# Nanobody substitutions against a Micrococcales phosphopantetheine-binding protein

Target, a phosphopantetheine-binding protein from Micrococcales or one domain of it: MNETAFKEALATFATEPAENLSMTDELDEIGIDSISVFELMIKLEDVVGEHATKIDDDMSTVQDLYDHVRKAAELHASA

Starting nanobody (VHH): QVQLQESGGGLVQAGGSLRLSCTASGRTISTYTVGWFRQAPGKEREFVATVDGSGGSTDYADSVKGRFTISRDNAKNTVYLQMNSLKPEDTAVYYCAAFIIRPGSYLVTNVYWGQGTQVTVSS

Predicted structure:
Amino acid sequence: MNETAFKEALATFATEPAENLSMTDELDEIGIDSISVFELMIKLEDVVGEHATKIDDDMSTVQDLYDHVRKAAELHASA
Amino acid sequence: QVQLQESGGGLVQAGGSLRLSCTASGRTISTYTVGWFRQAPGKEREFVATVDGSGGSTDYADSVKGRFTISRDNAKNTVYLQMNSLKPEDTAVYYCAAFIIRPGSYLVTNVYWGQGTQVTVSS
């Protein structure tokens, strides 16, 4: 999943449209919380699979969440 | 370890009311956050409402605010969703989920899902 596609998916749950999101934005400042991330993982299930909840990542920024999604996608693809 | 059973779904006319229940067995869920999610045909599963373990913190999707009320009875190990002023767009399979929100994390853990209960709102 590339960065553009990720921002489009994340923007569904954010207070900003995708073109206004920066990878350095703090998740809480753009309206993202644990429920939003949970919903995002459900939306991306075909890409990330069930492994998304098995990766224990500390996150604060959009970049951190993207890195988490990429890790989950790599594990899902290799299964 | 935790089993969730939804009940209370059915067919109802627009403007009507239903109360859904989610009862846990296997272990008490009094420390779990519980949420209701719904999935309409051809759509993604979406958030409806949550309540924390104490019952003091609730949140709702904008589309249901003022119409739906989530509550819990920890003595009965049960969470309820009171649905009033129902609309055809509320038609979906409603799922309950129990999970833990870790402080300082955006990830939920210990996720359990129920089997779902159908709600159909006719015009």

The site on the target is a helical surface bearing hydrophobic Ile35, Val37, Phe38 and Ile42, flanked by loops rich in aspartate. The nanobody meets it mainly through CDR3 and framework residues, numbered here sequentially rather than by an antibody scheme.

All structures and binding effects below come from calculation, not experiment. Each candidate is made from and compared with the template, the best design up to that point.

## Leu107Phe

Leu107Phe, in CDR3, is predicted to bind worse than the starting design. Leucine touches target Met59 and His68, and phenylalanine keeps both while reaching Val37, Ala52 and Ile55. Although a few contacts also appear elsewhere, binder Phe47 loses target Ile35 and its backbone hydrogen bond to Glu39. The ring may fit only by shifting the nanobody, so a wider reach need not be a gain.

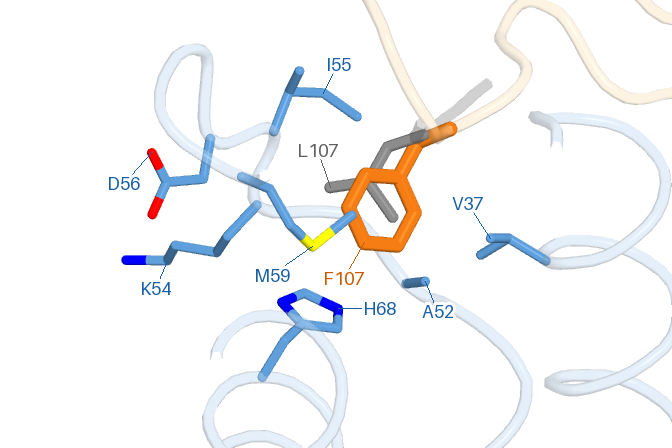
Leu107Phe near target Val37, Ile55, Met59 and His68, with the old side chain gray, the new one orange and target residues blue. Here and below, any dashes link polar atoms that lie close in one sampled model; a bond that most other predictions lack is treated as absent in the text.

## Tyr106Leu

Predicted affinity is lower with Tyr106Leu. This CDR3 tyrosine lies against target Leu27, Ile32, Asp33, Val37 and Met59 and hydrogen-bonds to the backbone of Asp28. Leucine keeps most of these neighbours but loses Ile32 and, having no hydroxyl, the hydrogen bond. Binder Phe47 also loses its bond to target Glu39, while binder Val108 gains target Thr53. Hydrophobic bulk seems to do only part of tyrosine's job.

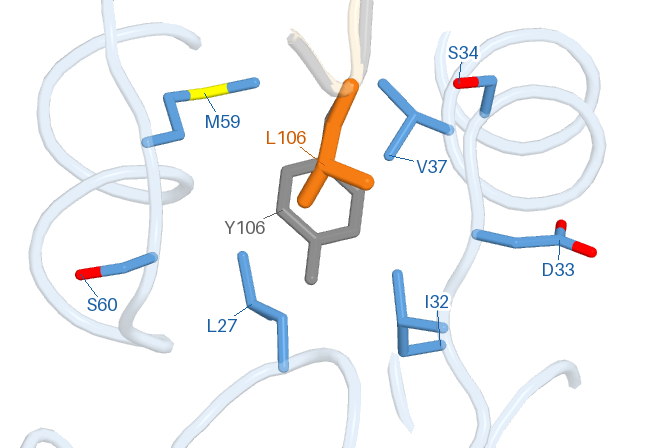
Tyr106Leu with target Leu27, Ile32, Asp33, Val37 and Met59.

## Leu107Ile

Leu107Ile outperforms the starting design in silico and becomes the template. Isoleucine touches the same target residues as leucine, Met59 and His68. Binder Val111 gains target Thr53, while binder Ile101 and Ser105 lose their contacts with target Ser34. These changes do not explain the gain, though branching closer to the backbone may favor a useful loop shape.

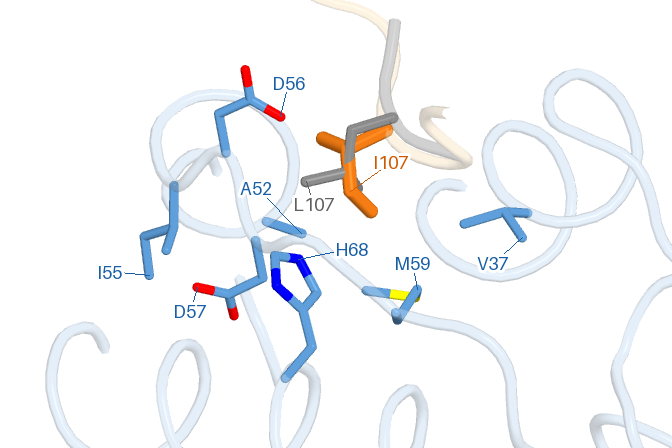
Leu107Ile with target Ile55, Asp57, Met59 and His68.

## Tyr106Gln

Tyr106Gln is much less likely to bind, by the model, which finds no reliable placement for it. Glutamine can form hydrogen bonds, but it lacks the broad ring that rests against target Leu27, Ile32, Val37 and Met59. Polarity alone appears to be a poor substitute.

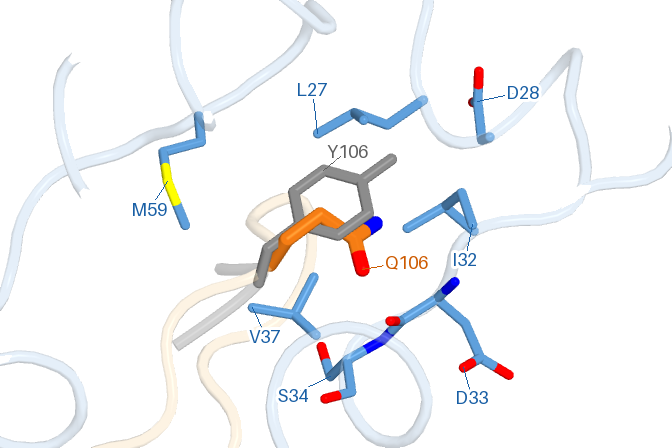
Tyr106Gln with target Leu27, Asp28, Ile32, Val37 and Met59.

## Asn110Asp

Asn110Asp leaves predicted affinity about unchanged, and the template stays as it is. Neither residue makes a consistent contact with the target from this CDR3 position, which probably explains why an added negative charge matters little even against an acidic protein.

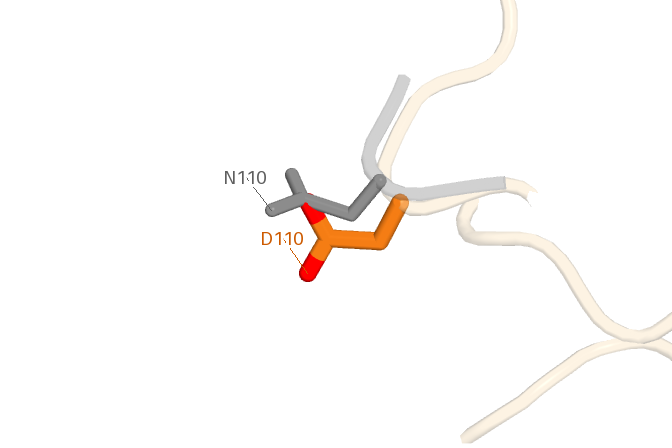
Asn110Asp, with no target residue near enough to be drawn.

## Val111Glu

Val111Glu, in CDR3, underperforms the template by a wide margin in silico. Valine touches target Phe38 and Thr53, whereas the variant has no dependable bound structure. A carboxylate beside the Phe38 ring would probably give up contact with water and get little in return.

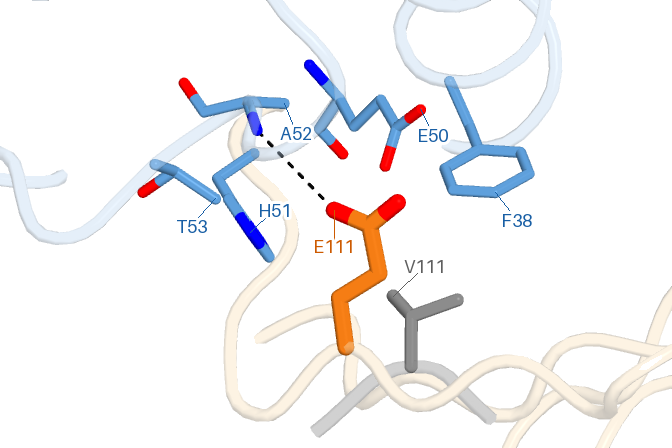
Val111Glu with target Phe38, Glu50 and Thr53.

## Tyr106Pro

With Tyr106Pro, predicted affinity is far lower and the binding geometry is uncertain. Proline has neither the reach to span target Leu27, Ile32 and Met59 nor a hydroxyl for the Asp28 backbone. Its rigid ring may also distort CDR3.

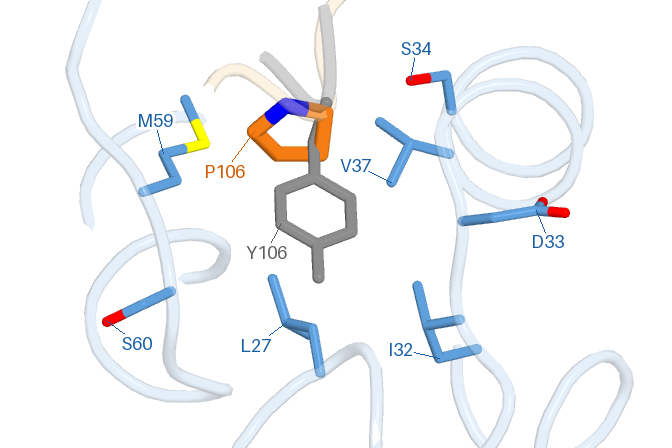
Tyr106Pro with target Leu27, Ile32, Val37 and Met59.

## Phe99Glu

Phe99Glu is predicted to bind far worse, and no convincing complex emerges. Phe99, near the start of CDR3, rests against target Ile35 and Phe38. Glutamate would replace that oily, aromatic contact with a charge that neither target side chain can satisfy.

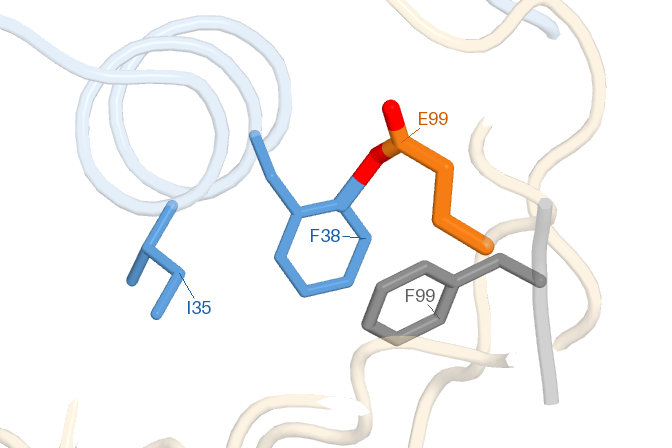
Phe99Glu with target Ile35 and Phe38.

## Val108Ile

Val108Ile is predicted to bind better, and the template now carries Leu107Ile + Val108Ile. At this CDR3 position valine touches only target Phe38. Isoleucine, one carbon larger, adds Ser34 and Ile55, and its backbone hydrogen-bonds to that of Ile55. It plausibly fills spare room and secures the loop.

The rest of the interface shifts too. Binder Arg45 gains contact with target Ile42 and a salt bridge to Glu45, while binder Phe47 loses target Ile35 and its hydrogen bond to Glu39. Binder Asp59 trades one like-charged target neighbour, Asp33, for another, Glu39.

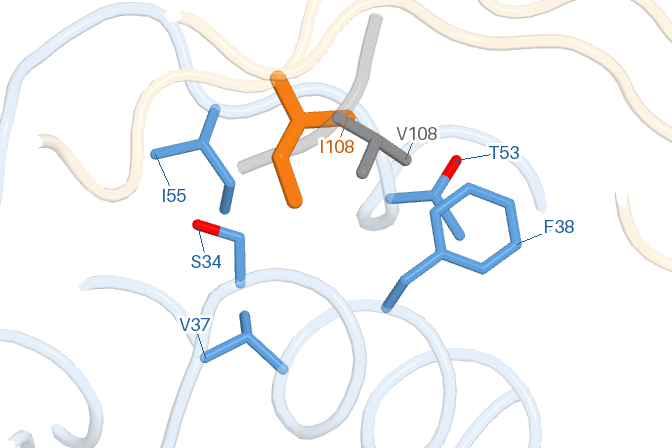
Val108Ile with target Ser34, Val37, Phe38 and Ile55.

## Phe99Arg

The model rates Phe99Arg much less likely to bind and cannot position it with confidence. In the current template, Phe99 meets target Phe38. Arginine can stack on aromatic rings, but it fails to stand in here. Since both charges fare badly, the position appears to need a nonpolar side chain.

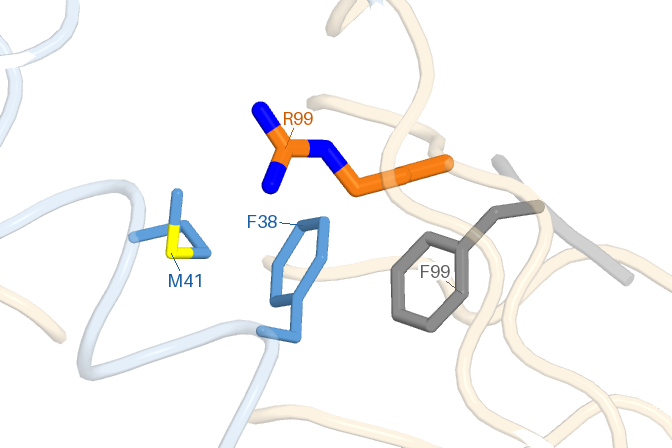
Phe99Arg with target Phe38 and Met41.

## Val111Lys

Predicted affinity is much lower for Val111Lys, whose bound arrangement is unresolved. Valine now touches target Phe38 and Lys54. Repulsion from Lys54 might contribute, but glutamate also did poorly, so the simpler inference is that a long, charged side chain does not suit the edge of Phe38.

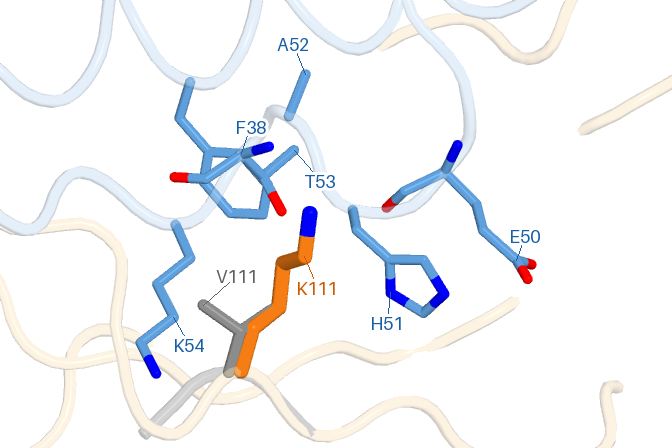
Val111Lys laid onto the template's pose, with target Phe38, Thr53 and Lys54.

## Ser105Leu

Ser105Leu, in CDR3, strongly underperforms in silico, with no trustworthy model of the complex. In the current template, Ser105 makes a backbone hydrogen bond to target Ser34. Leucine has the same backbone atoms, so that contact alone does not explain the result. The loop may need a small or polar residue here.

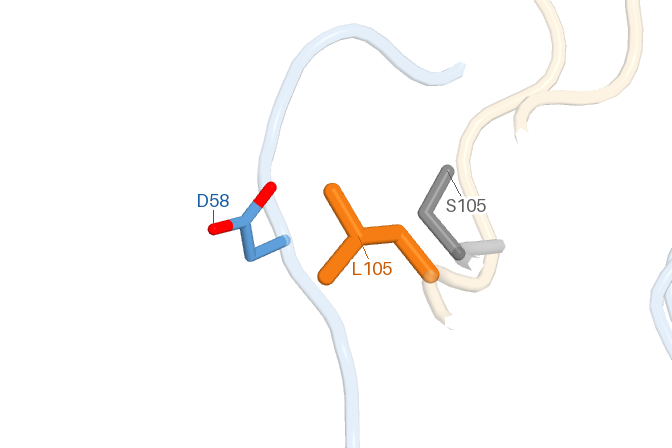
Ser105Leu with target Asp58.

## Tyr106Asp

Tyr106Asp is predicted to bind much worse and settles into no clear position. In this template, tyrosine touches target Leu27, Ile32, Asp33, Ser34, Val37 and Met59, hydrogen-bonds to the backbones of Asp28 and Ile32, and makes a backbone hydrogen bond to Asp58. Aspartate is probably too short to span this pocket, and it brings negative charge to an already acidic rim.

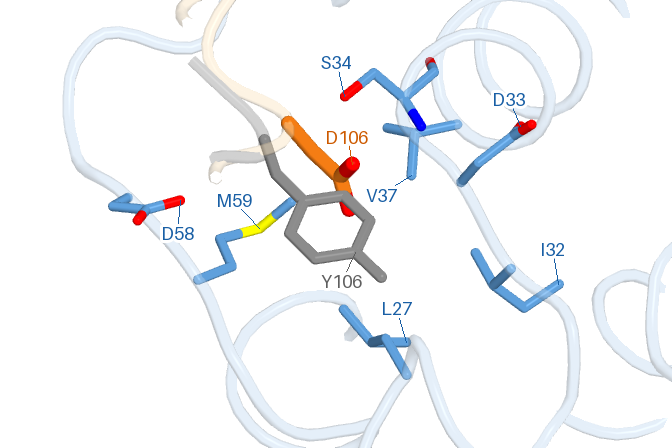
Tyr106Asp laid onto the template's pose, with target Leu27, Asp33, Asp58 and Met59.

## Tyr106Thr

Tyr106Thr is far less likely to bind, by the model, and its contacts cannot be assigned reliably. Threonine keeps a hydroxyl but holds it close to the main chain. It presumably cannot reach the backbones of target Asp28 and Ile32, and it offers Val37 and Met59 little nonpolar surface.

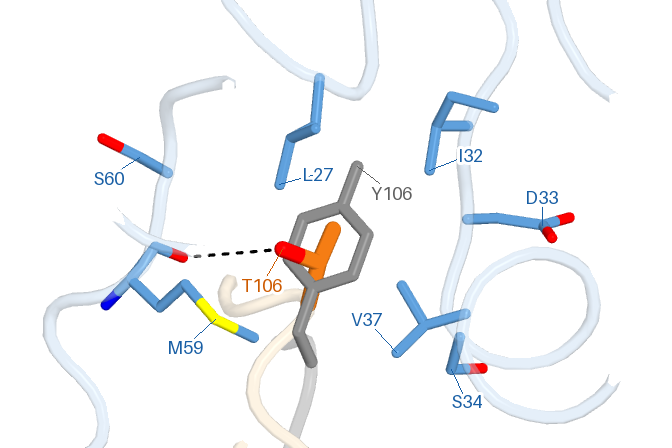
Tyr106Thr with target Leu27, Ile32, Val37 and Met59.

## Ile101Phe

Predicted affinity falls steeply with Ile101Phe, for which no credible docking is found. This CDR3 isoleucine sits against target Ser34 and Ile35. Phenylalanine is also hydrophobic, so the likely problem is shape: a larger, rigid ring may crowd the target helix.

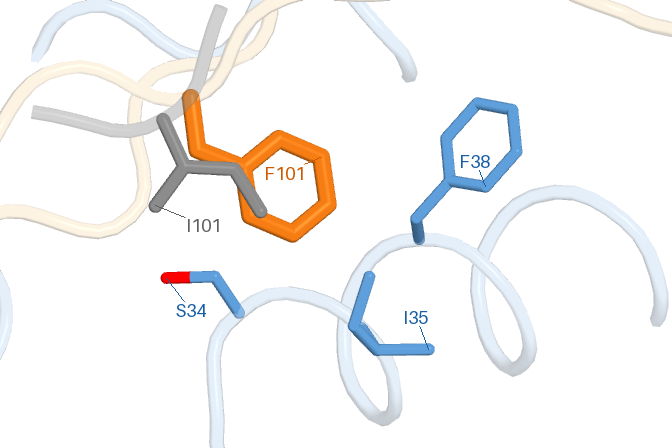
Ile101Phe with target Ser34, Ile35 and Phe38.

## Tyr106Lys

Tyr106Lys underperforms heavily in silico, again without a well-defined complex. A positive charge might seem to suit target Asp28, Asp33 and Asp58, but tyrosine's hydrogen bonds here do not rely on charge, and much of its pocket is hydrophobic. A thin, charged chain evidently cannot replace the ring. Leucine, the most hydrophobic replacement tried, is the only one to retain a defined pose.

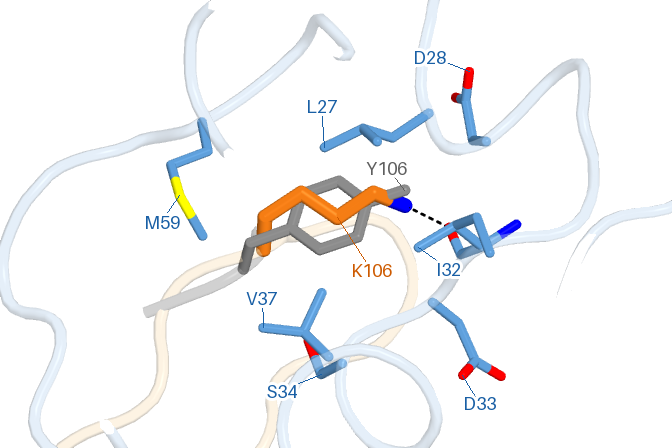
Tyr106Lys with target Leu27, Asp28, Asp33, Val37 and Met59.

## Ile108Phe

Ile108Phe is predicted to bind far worse, and the model cannot say where it sits. Isoleucine fits among target Ser34, Phe38 and Ile55, with a backbone hydrogen bond to Ile55. Read alongside Val108Ile, this suggests a space with room for one carbon more than valine but not for an aromatic ring.

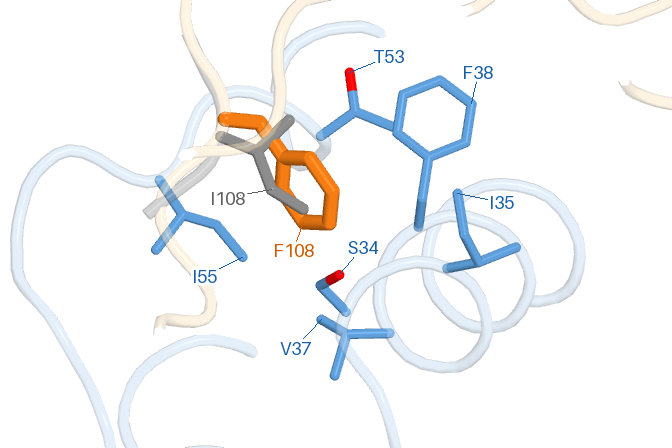
Ile108Phe with target Ser34, Val37, Phe38 and Ile55.

## Leu107Ile + Val108Ile

The best design overall carries Leu107Ile + Val108Ile: QVQLQESGGGLVQAGGSLRLSCTASGRTISTYTVGWFRQAPGKEREFVATVDGSGGSTDYADSVKGRFTISRDNAKNTVYLQMNSLKPEDTAVYYCAAFIIRPGSYIITNVYWGQGTQVTVSS

It is predicted to bind far better than the starting nanobody, although the modelled interface is only moderately certain. In this structure, binder Ile107 lies against target Asp57 and Asp58 rather than Met59 and His68. Two like-charge pairs are present, binder Glu44 with target Asp46 and binder Asp59 with target Glu39, and neither binder position was varied.

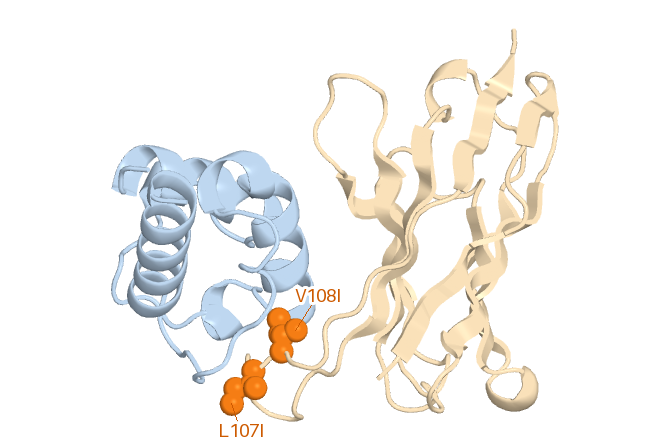
The final complex, with the target pale blue, the binder pale orange and the side chains that differ from the start as orange spheres.

## What the target wants from a binder

The predictions favor a hydrophobic collar around target Phe38, formed by binder Phe99, Ile108 and Val111 together with framework Phe37 and Trp113, which were not varied. They also favor tyrosine at binder position 106, where the ring fills the pocket lined by target Leu27, Ile32, Val37 and Met59 and the hydroxyl can reach the target backbone.

Around these anchors, the model prefers isoleucine at binder positions 101, 107 and 108 and serine over leucine at 105, while position 110 accepts asparagine or aspartate. The predictions argue against phenylalanine at 101, 107 or 108, and against charge of either sign at 99, 106 or 111, however acidic the target is overall.